Client: The target is a luciferase domain-containing protein from Actinoallomurus.

Target sequence: MKTLDQSTGSLAGRLTAQLDAWPAVRAGRAGCGVGTGFSPAQRVEAQIVHLHGGDEAELHLTRPVIARLGDALLKSGRVAVTPGGDWVRVRLDTESDVALVMSLASVALQANGSSGTAGQNASISPCHAGSSG

Starting binder: MSEEEIESEEERQYMQNFLEMILSSKSGKKTFIKLLIKLYKYFKETSPGMNPEIFAEAEEKLEELEKRQ

A model of the two together, with the target as the first chain:
């Protein structure tokens, strides 16, 4: 008896495949140049999900959404929140983490896709802060 | 391709993904179920025109998860 196959790709690969199948988002190169970023299809320069090739997804939930979800994010033990930040991180350890990221991506899409120009302050993802050319 | 049709498709996709997450979680810790409830309420508040049958199904599954804890 052998263990169940580790899926043929990483959990990040599964997440990428699911996001690629989703017409509301568009895949591209992460703005920092490392890995994959996903944007609302209507605002391709406003990436809301980053995968840098590791087992961690970064999602732009925005500060109002993070405040709304509040302690539930932290107490879940599944979502890392940087104080003062508007991106969150989810480690991809199990298949349920992939499903969690898909739901959070939907929240991020709603929070970012309905924003007008006035609501589109450039929120710098963690990877953009380290990107210098 | 109206903006209303795009929003309706996105809402349907969200609820399908959310139900998949609930169904794939055969049992969940109390703290994770609380996060799921918060995500559901946030989405419901931001998507008021959505099909109520889909909301009712998600609520039923969340109640089942809570009772199993």
């Amino acid at each position: 008896m052998k263990t169940l196959d580790q899926s043929t790709g990483s959990l990040a690969g599964r997440l990428t495949a699911q996001l690629d199948a989703w017409p509301a988002v568009r895949a591209g190169r992460a703005g920092c140049g490392v890995g994959t970023g996903f944007s609302p299809a209507q605002r391709v320069e406003a990436q809301i999900v980053h995968l840098h090739g590791g087992d961690e997804a970064e999602l732009h939930l925005t500060r109002p959404v993070i405040a709304r979800l509040g302690d539930a994010l932290l107490k879940s033990g599944r979502v890392a929140v940087t104080p003062g930040g508007d991106w969150v991180r989810v480690r991809l350890d199990t298949e349920s983490d992939v499903a969690l990221v898909m739901s959070l991506a939907s929240v991020a899409l709603q929070a970012n896709g309905s924003s007008g120009t006035a609501g589109q302050n450039a929120s710098i993802s963690p990877c953009h802060a380290g990107s210098s050319g | 391709m109206s903006e209303e049709e795009i929003e309706s498709e996105e809402e349907r996709q969200y609820m399908q993904n959310f139900l998949e997450m609930i169904l794939s979680s055969k049992s969940g810790k109390k703290t994770f179920i609380k996060l799921l409830i918060k995500l559901y309420k946030y989405f419901k508040e931001t998507s008021p025109g959505m099909n109520p049958e889909i909301f009712a199904e998600a609520e039923e599954k969340l109640e089942e998860l809570e009772k199993r804890q």

All structures and effects on binding discussed here are computed, not measured.

How does the binder fare with Met21His, Phe32Gln and Phe43Met?

Consultant: It ranks far better and becomes the working design. His21 gives up methionine's contact with target Leu100 but hydrogen-bonds to Ser103, while Gln32 largely withdraws from the interface. Met43 packs against target Ser106, Val107 and Gln110, where phenylalanine only grazed Gln110. A flexible chain may fit there more easily than a ring, though no single edit can take the credit.

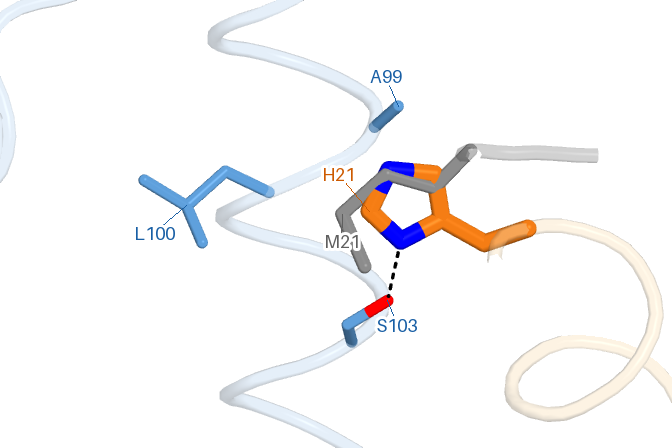
Met21His near target Ala99, Leu100 and Ser103, with the old side chain gray, the new one orange and target residues blue. Only one of the repeated predictions is pictured each time, with dashes for its possible hydrogen bonds; the text follows the consensus of the predictions, so the two can differ.

Client: What about adding Glu10Leu and Ser25Phe?

Consultant: Predicted affinity increases, so both are kept. Leu10 retains glutamate's contacts with target Pro23 and Ala24 and adds Gln42. Binder position 25, in a loop, has no lasting contact before or after. Elsewhere, binder Glu7 reaches target Gln42, and binder Tyr14 meets target Gln110.

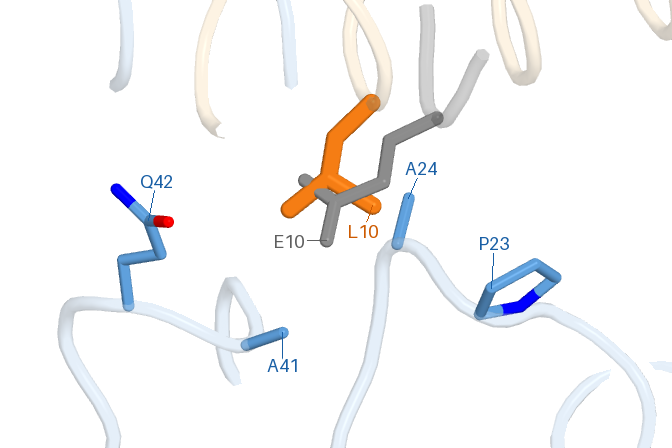
Glu10Leu beside target Pro23, Ala24, Ala41 and Gln42.

Client: And Phe18Gln?

Consultant: This mutant is predicted to bind much more weakly. Phe18, on the binder's first helix, covers target Ser103 and Ser106. Glutamine hydrogen-bonds to Ser103 but leaves Ser106, suggesting that polar bonds cannot replace the ring's broad packing.

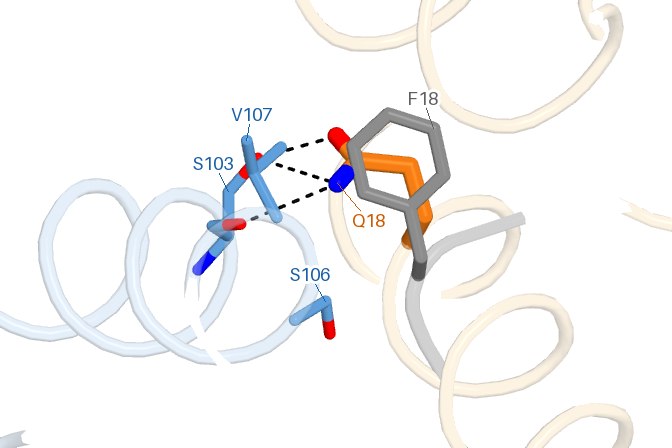
Phe18Gln with target Ser103, Ser106 and Val107.

Client: What does Leu10Ala do?

Consultant: The ranking is about the same, and Leu10 stays. Alanine still touches target Pro23 and Ala24 while losing Gln42, so leucine's extra reach seems to matter little.

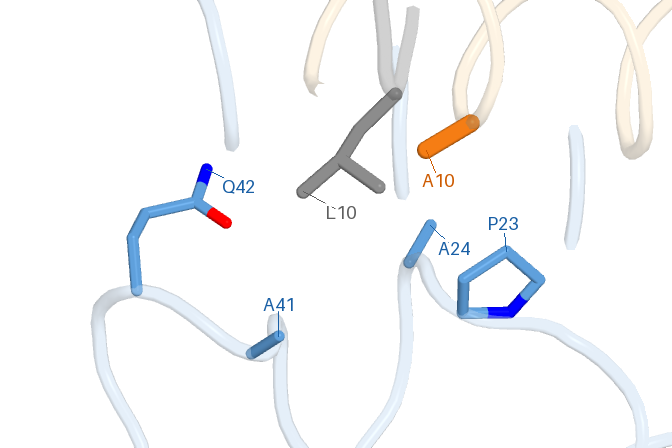
Leu10Ala near target Pro23, Ala24, Ala41 and Gln42.

Client: How about Leu39Asp?

Consultant: The calculation strongly disfavors it. Leu39, on the binder's second helix, sits against target Leu69, Leu104 and Val107. The mutant cannot be placed reliably, but burying a charge among those hydrophobic side chains is probably costly.

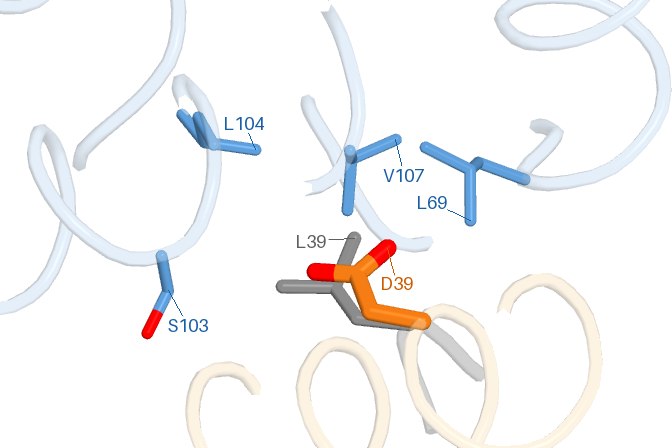
Leu39Asp overlaid on the earlier pose, with target Leu69, Ser103, Leu104 and Val107.

Client: What happens with Glu45Asp, Thr46Glu and Ser47Ala?

Consultant: Together they are expected to reduce affinity. Asp45 preserves the salt bridge to target Arg68. Glu46 keeps the backbone hydrogen bond to target Gln110, but the bonds from the Thr46 and Ser47 hydroxyls to that residue disappear. That loss is a plausible cause, although the edits are not separated.

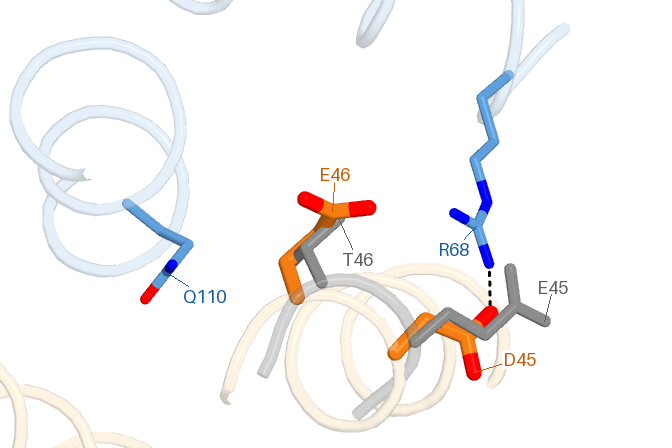
Thr46Glu and Glu45Asp with target Arg68 and Gln110.

Client: And Leu10Tyr with Leu39Tyr?

Consultant: The pair ranks far worse, with no dependable binding geometry. Tyrosine may be too large and polar for the hydrophobic patch that binder Leu39 occupies, but the edit at position 10 could also contribute.

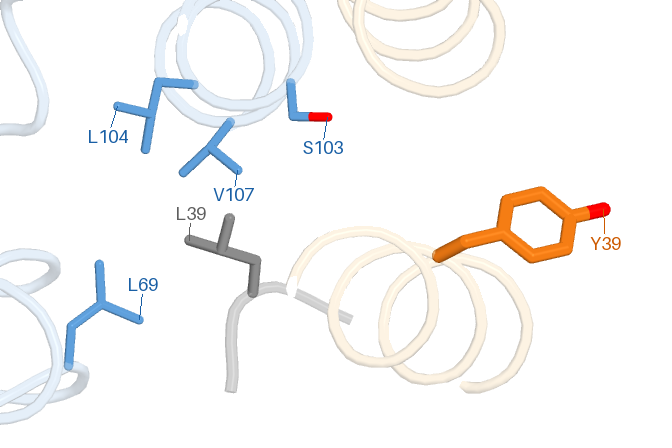
Leu39Tyr overlaid on the earlier pose, with target Leu69, Ser103, Leu104 and Val107.

Client: What is the effect of Tyr14Arg?

Consultant: Predicted affinity decreases. Tyrosine spans target Trp22, Ser106, Leu109 and Gln110. Arginine holds the latter two, including a hydrogen bond to Gln110, but loses Trp22 and Ser106. A flat ring probably covers this surface better than a slender, charged chain.

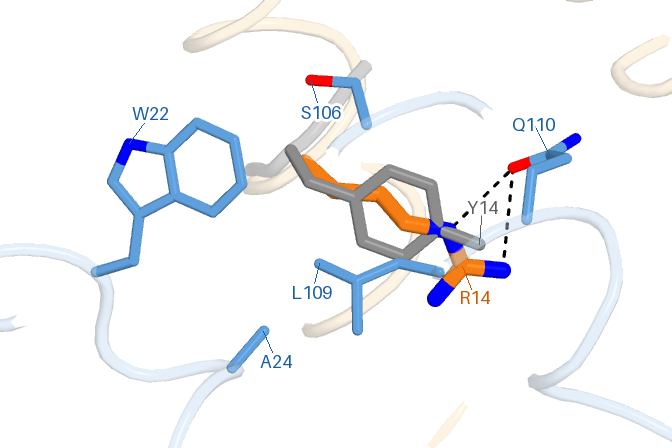
Tyr14Arg among target Trp22, Ala24, Ser106, Leu109 and Gln110.

Client: How do His21Leu, Lys38Phe and Tyr42Trp fare?

Consultant: They are heavily disfavored by the calculation. In the working design, His21 hydrogen-bonds to target Ser103, Lys38 rests on target Leu69 and Ala72, and Tyr42 lies across target Val65, Arg68, Val107 and Gln110. Leucine cannot make that bond and the bulkier replacements may crowd the target, but without a trustworthy pose the cause stays open.

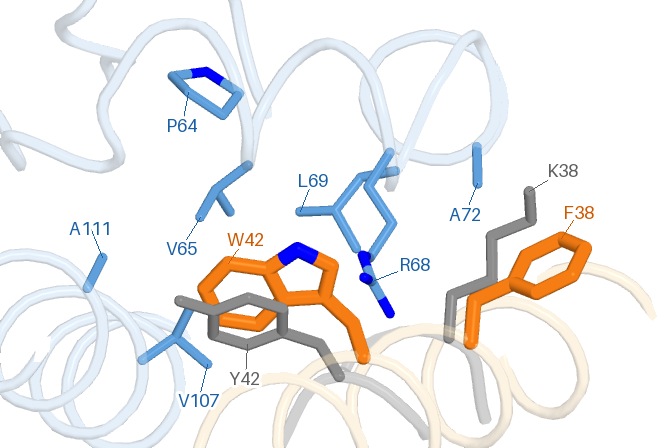
Tyr42Trp and Lys38Phe overlaid on the earlier pose, near target residues including Val65, Arg68, Leu69, Ala72 and Val107.

Client: What about Glu3Tyr, Tyr14Ala and Leu35Tyr?

Consultant: Predicted affinity falls sharply, and the mutant's placement is uncertain. Binder Glu3 hardly meets the target, so likelier causes are removing the Tyr14 ring and replacing Leu35, which nestles against target Ala72, Leu73 and Ser76.

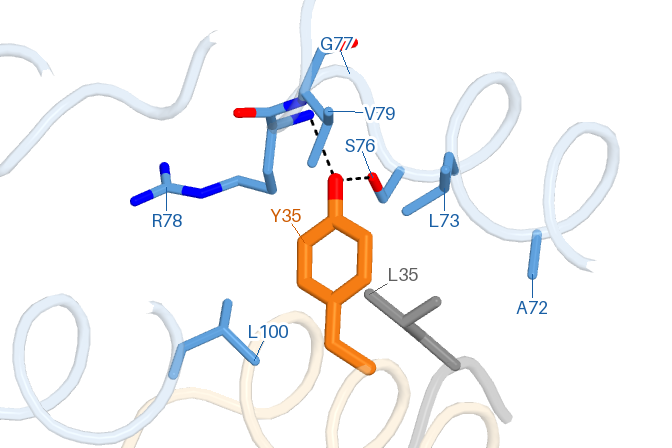
Leu35Tyr near target residues including Ala72, Leu73, Ser76 and Leu100.

Client: And Leu35Glu with Glu45Gln?

Consultant: This mutant ranks far worse and yields no reliable pose. Glu35 would bring charge to a largely nonpolar contact, while neutral Gln45 cannot form the salt bridge to target Arg68. Either could be responsible.

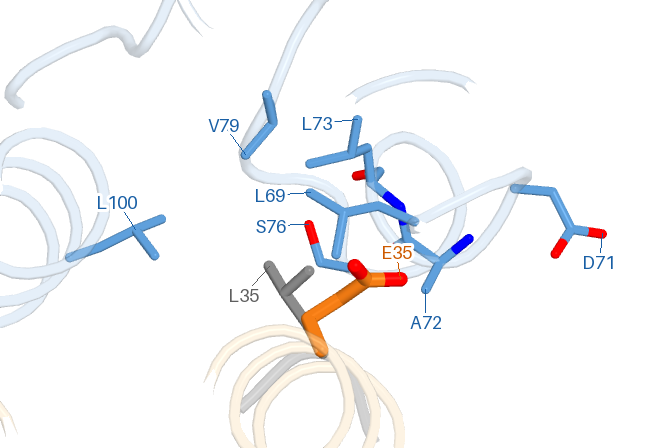
Leu35Glu overlaid on the earlier pose, near target residues including Asp71, Ala72, Leu73 and Ser76.

Client: What comes of Glu3Arg with Leu35Phe?

Consultant: Binding is predicted to be much weaker. Arg3 finds no stable partner. Phe35 keeps leucine's contacts and adds target Val79 and Leu100, yet binder Phe18 loses target Ser106 and binder Leu39 loses target Val107. The larger ring may gain local contact by unsettling the packing elsewhere, though its effect is not isolated.

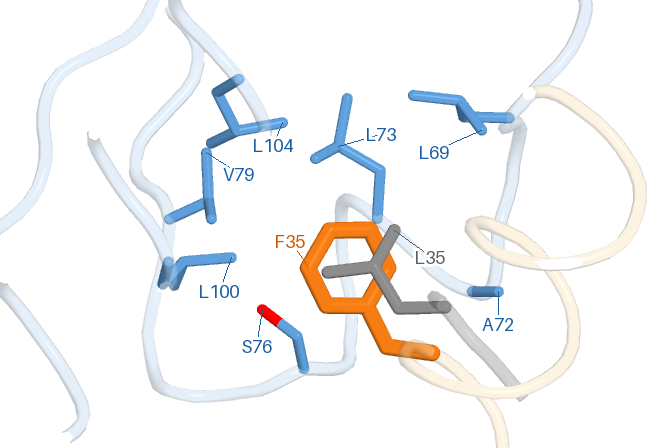
Leu35Phe among target Leu69, Ala72, Leu73, Ser76, Val79, Leu100 and Leu104.

Client: How about His21Tyr with Thr46Glu?

Consultant: The calculation disfavors the pair. Tyr21 touches target Ala99 and Ser103 without histidine's hydrogen bond. Glu46 gains a salt bridge to target Arg68, but the side-chain bonds from binder positions 46 and 47 to target Gln110 vanish. The new charge pair apparently does not make up for the losses.

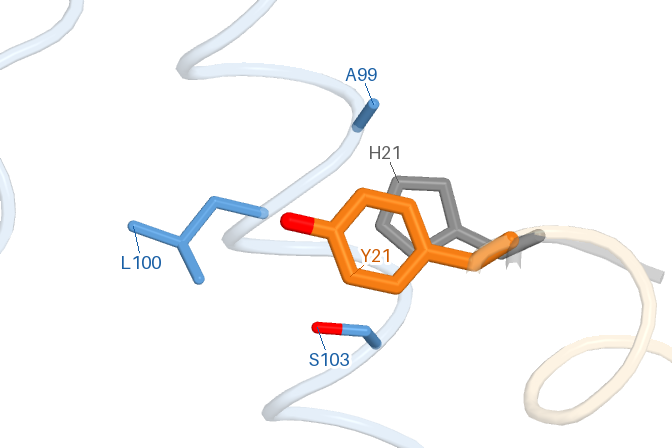
His21Tyr beside target Ala99, Leu100 and Ser103.

Client: And Glu7Arg?

Consultant: Predicted affinity is essentially unchanged, so Glu7 remains. Glutamate rests against target Gln42, whereas arginine only brushes it. Tolerating a charge reversal suggests that this contact contributes little.

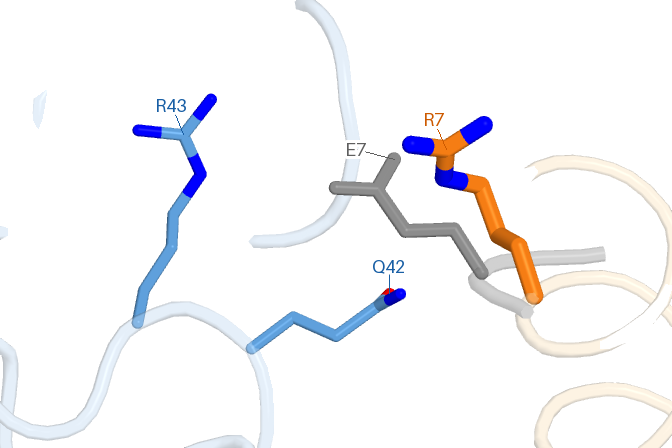
Glu7Arg near target Gln42 and Arg43.

Client: What does Leu35Tyr do alone?

Consultant: It ranks worse. Tyrosine keeps target Ala72 and Ser76 but trades Leu73 for Leu100, perhaps because it cannot settle where leucine does. The drop is smaller than when Glu3Tyr and Tyr14Ala accompany it, implying that one or both of those add to the penalty.

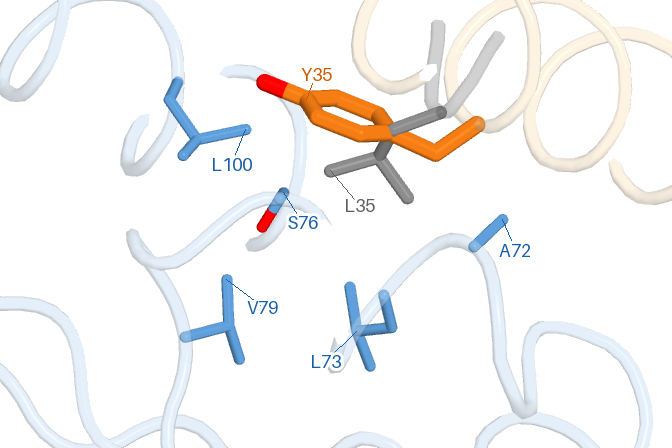
Leu35Tyr with target Ala72, Leu73, Ser76, Val79 and Leu100.

Client: How does Leu39Asn compare?

Consultant: It is expected to reduce affinity greatly. Asparagine hydrogen-bonds to target Ser103 and still touches Val107, but leaves Leu69 and Leu104. Binder His21 also loses its bond to target Ser103. Even an uncharged polar group seems a poor match for this patch.

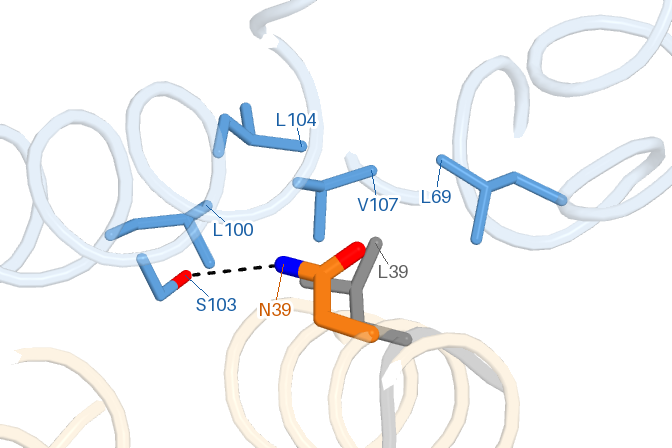
Leu39Asn among target Leu69, Leu100, Ser103, Leu104 and Val107.

Client: And Leu39Glu?

Consultant: Predicted affinity decreases steeply. Glutamate forms a salt bridge with target Arg68 and abandons Leu69 and Leu104, and the binder shifts on the target. As with the other replacements here, the loss of leucine's hydrophobic fit is the likely problem.

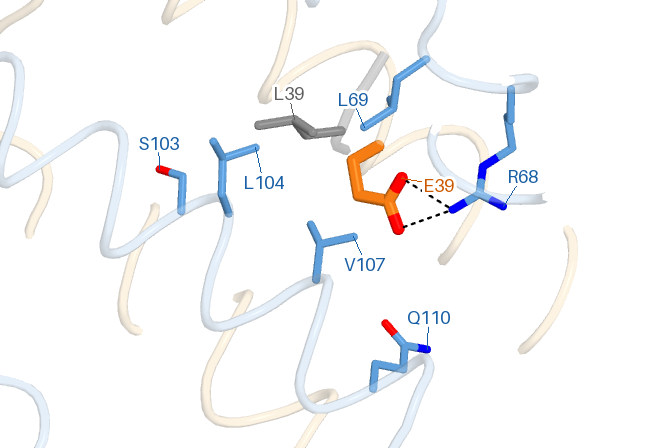
Leu39Glu with target Arg68, Leu69, Ser103, Leu104, Val107 and Gln110.

Client: What about Glu3Gln?

Consultant: It ranks about level with the working design and is not kept. Glutamate only skims target Gln42 and glutamine makes no persistent contact, so there is apparently little to lose.

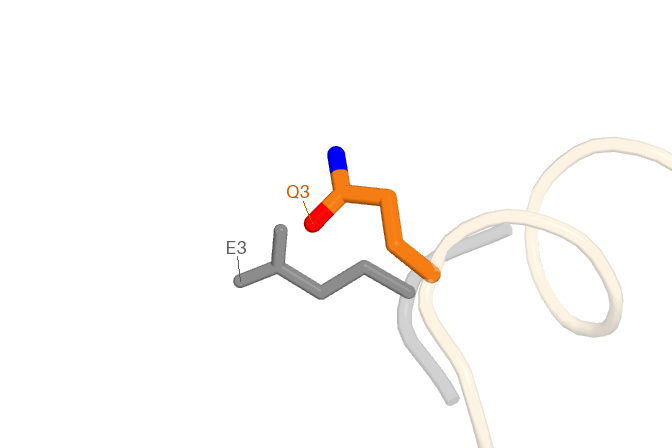
Glu3Gln, with no target residue close enough to show.

Client: How does Glu20Lys fare?

Consultant: This mutant is predicted to bind more tightly and becomes the working design. Neither side chain holds a contact with the target, so direct interactions do not explain the gain. Nearby, binder Asn17 gains hydrogen bonds to target Ser106 and the Met102 backbone, and binder Phe18 gains a backbone bond to Ser106, while binder Glu7, Leu10 and Tyr14 lose some packing. The charge reversal may act indirectly on how the first helix sits.

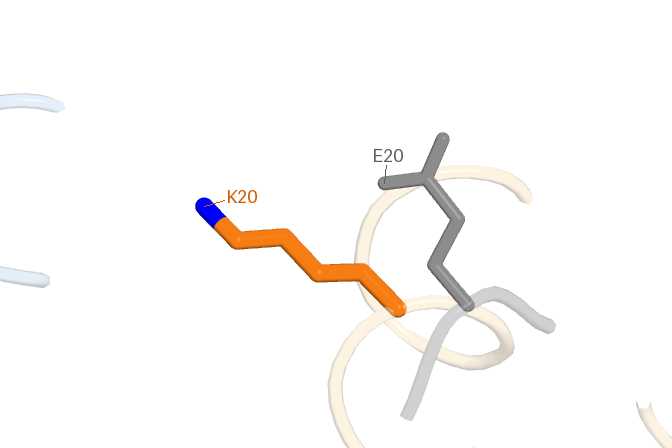
Glu20Lys, with no target residue close enough to show.

Client: Which design ranks best overall?

Consultant: The one carrying Glu10Leu, Glu20Lys, Met21His, Ser25Phe, Phe32Gln and Phe43Met. It ranks far better than the start, and its interface is predicted with confidence. In this model, His21 hydrogen-bonds to target Gln18 instead of Ser103, and Phe25 now lies against target Ser96, Ala99 and Leu100.

Final binder: MSEEEIESELERQYMQNFLKHILSFKSGKKTQIKLLIKLYKYMKETSPGMNPEIFAEAEEKLEELEKRQ

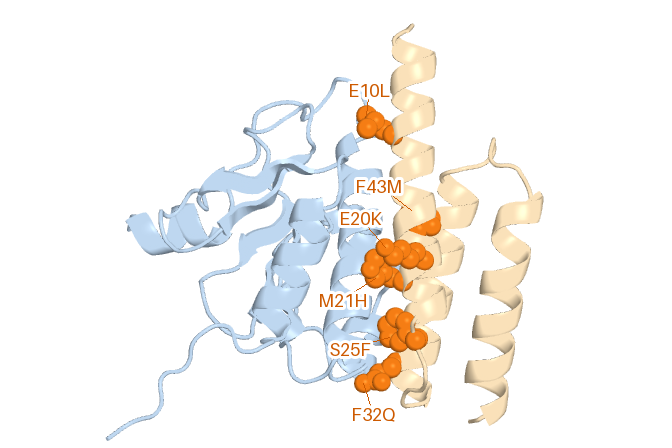
The whole final complex, with the target pale blue, the binder pale orange and side chains that differ from the start as orange spheres.

Client: What does this target want from a binder?

Consultant: The predictions favor a snug hydrophobic center on the binder's second helix: leucine at 39 against target Leu69, Leu104 and Val107, and leucine at 35 against target Ala72, Leu73 and Ser76. On the first helix, they favor the aromatic rings of Tyr14 and Phe18 over the target helix running from Ser103 to Gln110. Single edits support all four positions.

Evidence from combined edits is less direct. It points to flexible methionine at binder position 43, hydrogen-bonding histidine at 21, small hydroxyl side chains at 46 and 47 for target Gln110, and an acid at 45 for target Arg68. Lysine is favored over glutamate at binder position 20 despite making no lasting contact, while positions 3, 7 and 10 tolerate the single edits tried.

The predictions argue against polar or charged groups at binder position 39, bulky rings at 35 and probably 39, and giving up the rings at 14 and 18. In these mutants, a new hydrogen bond or salt bridge does not compensate for lost packing at the center of the interface.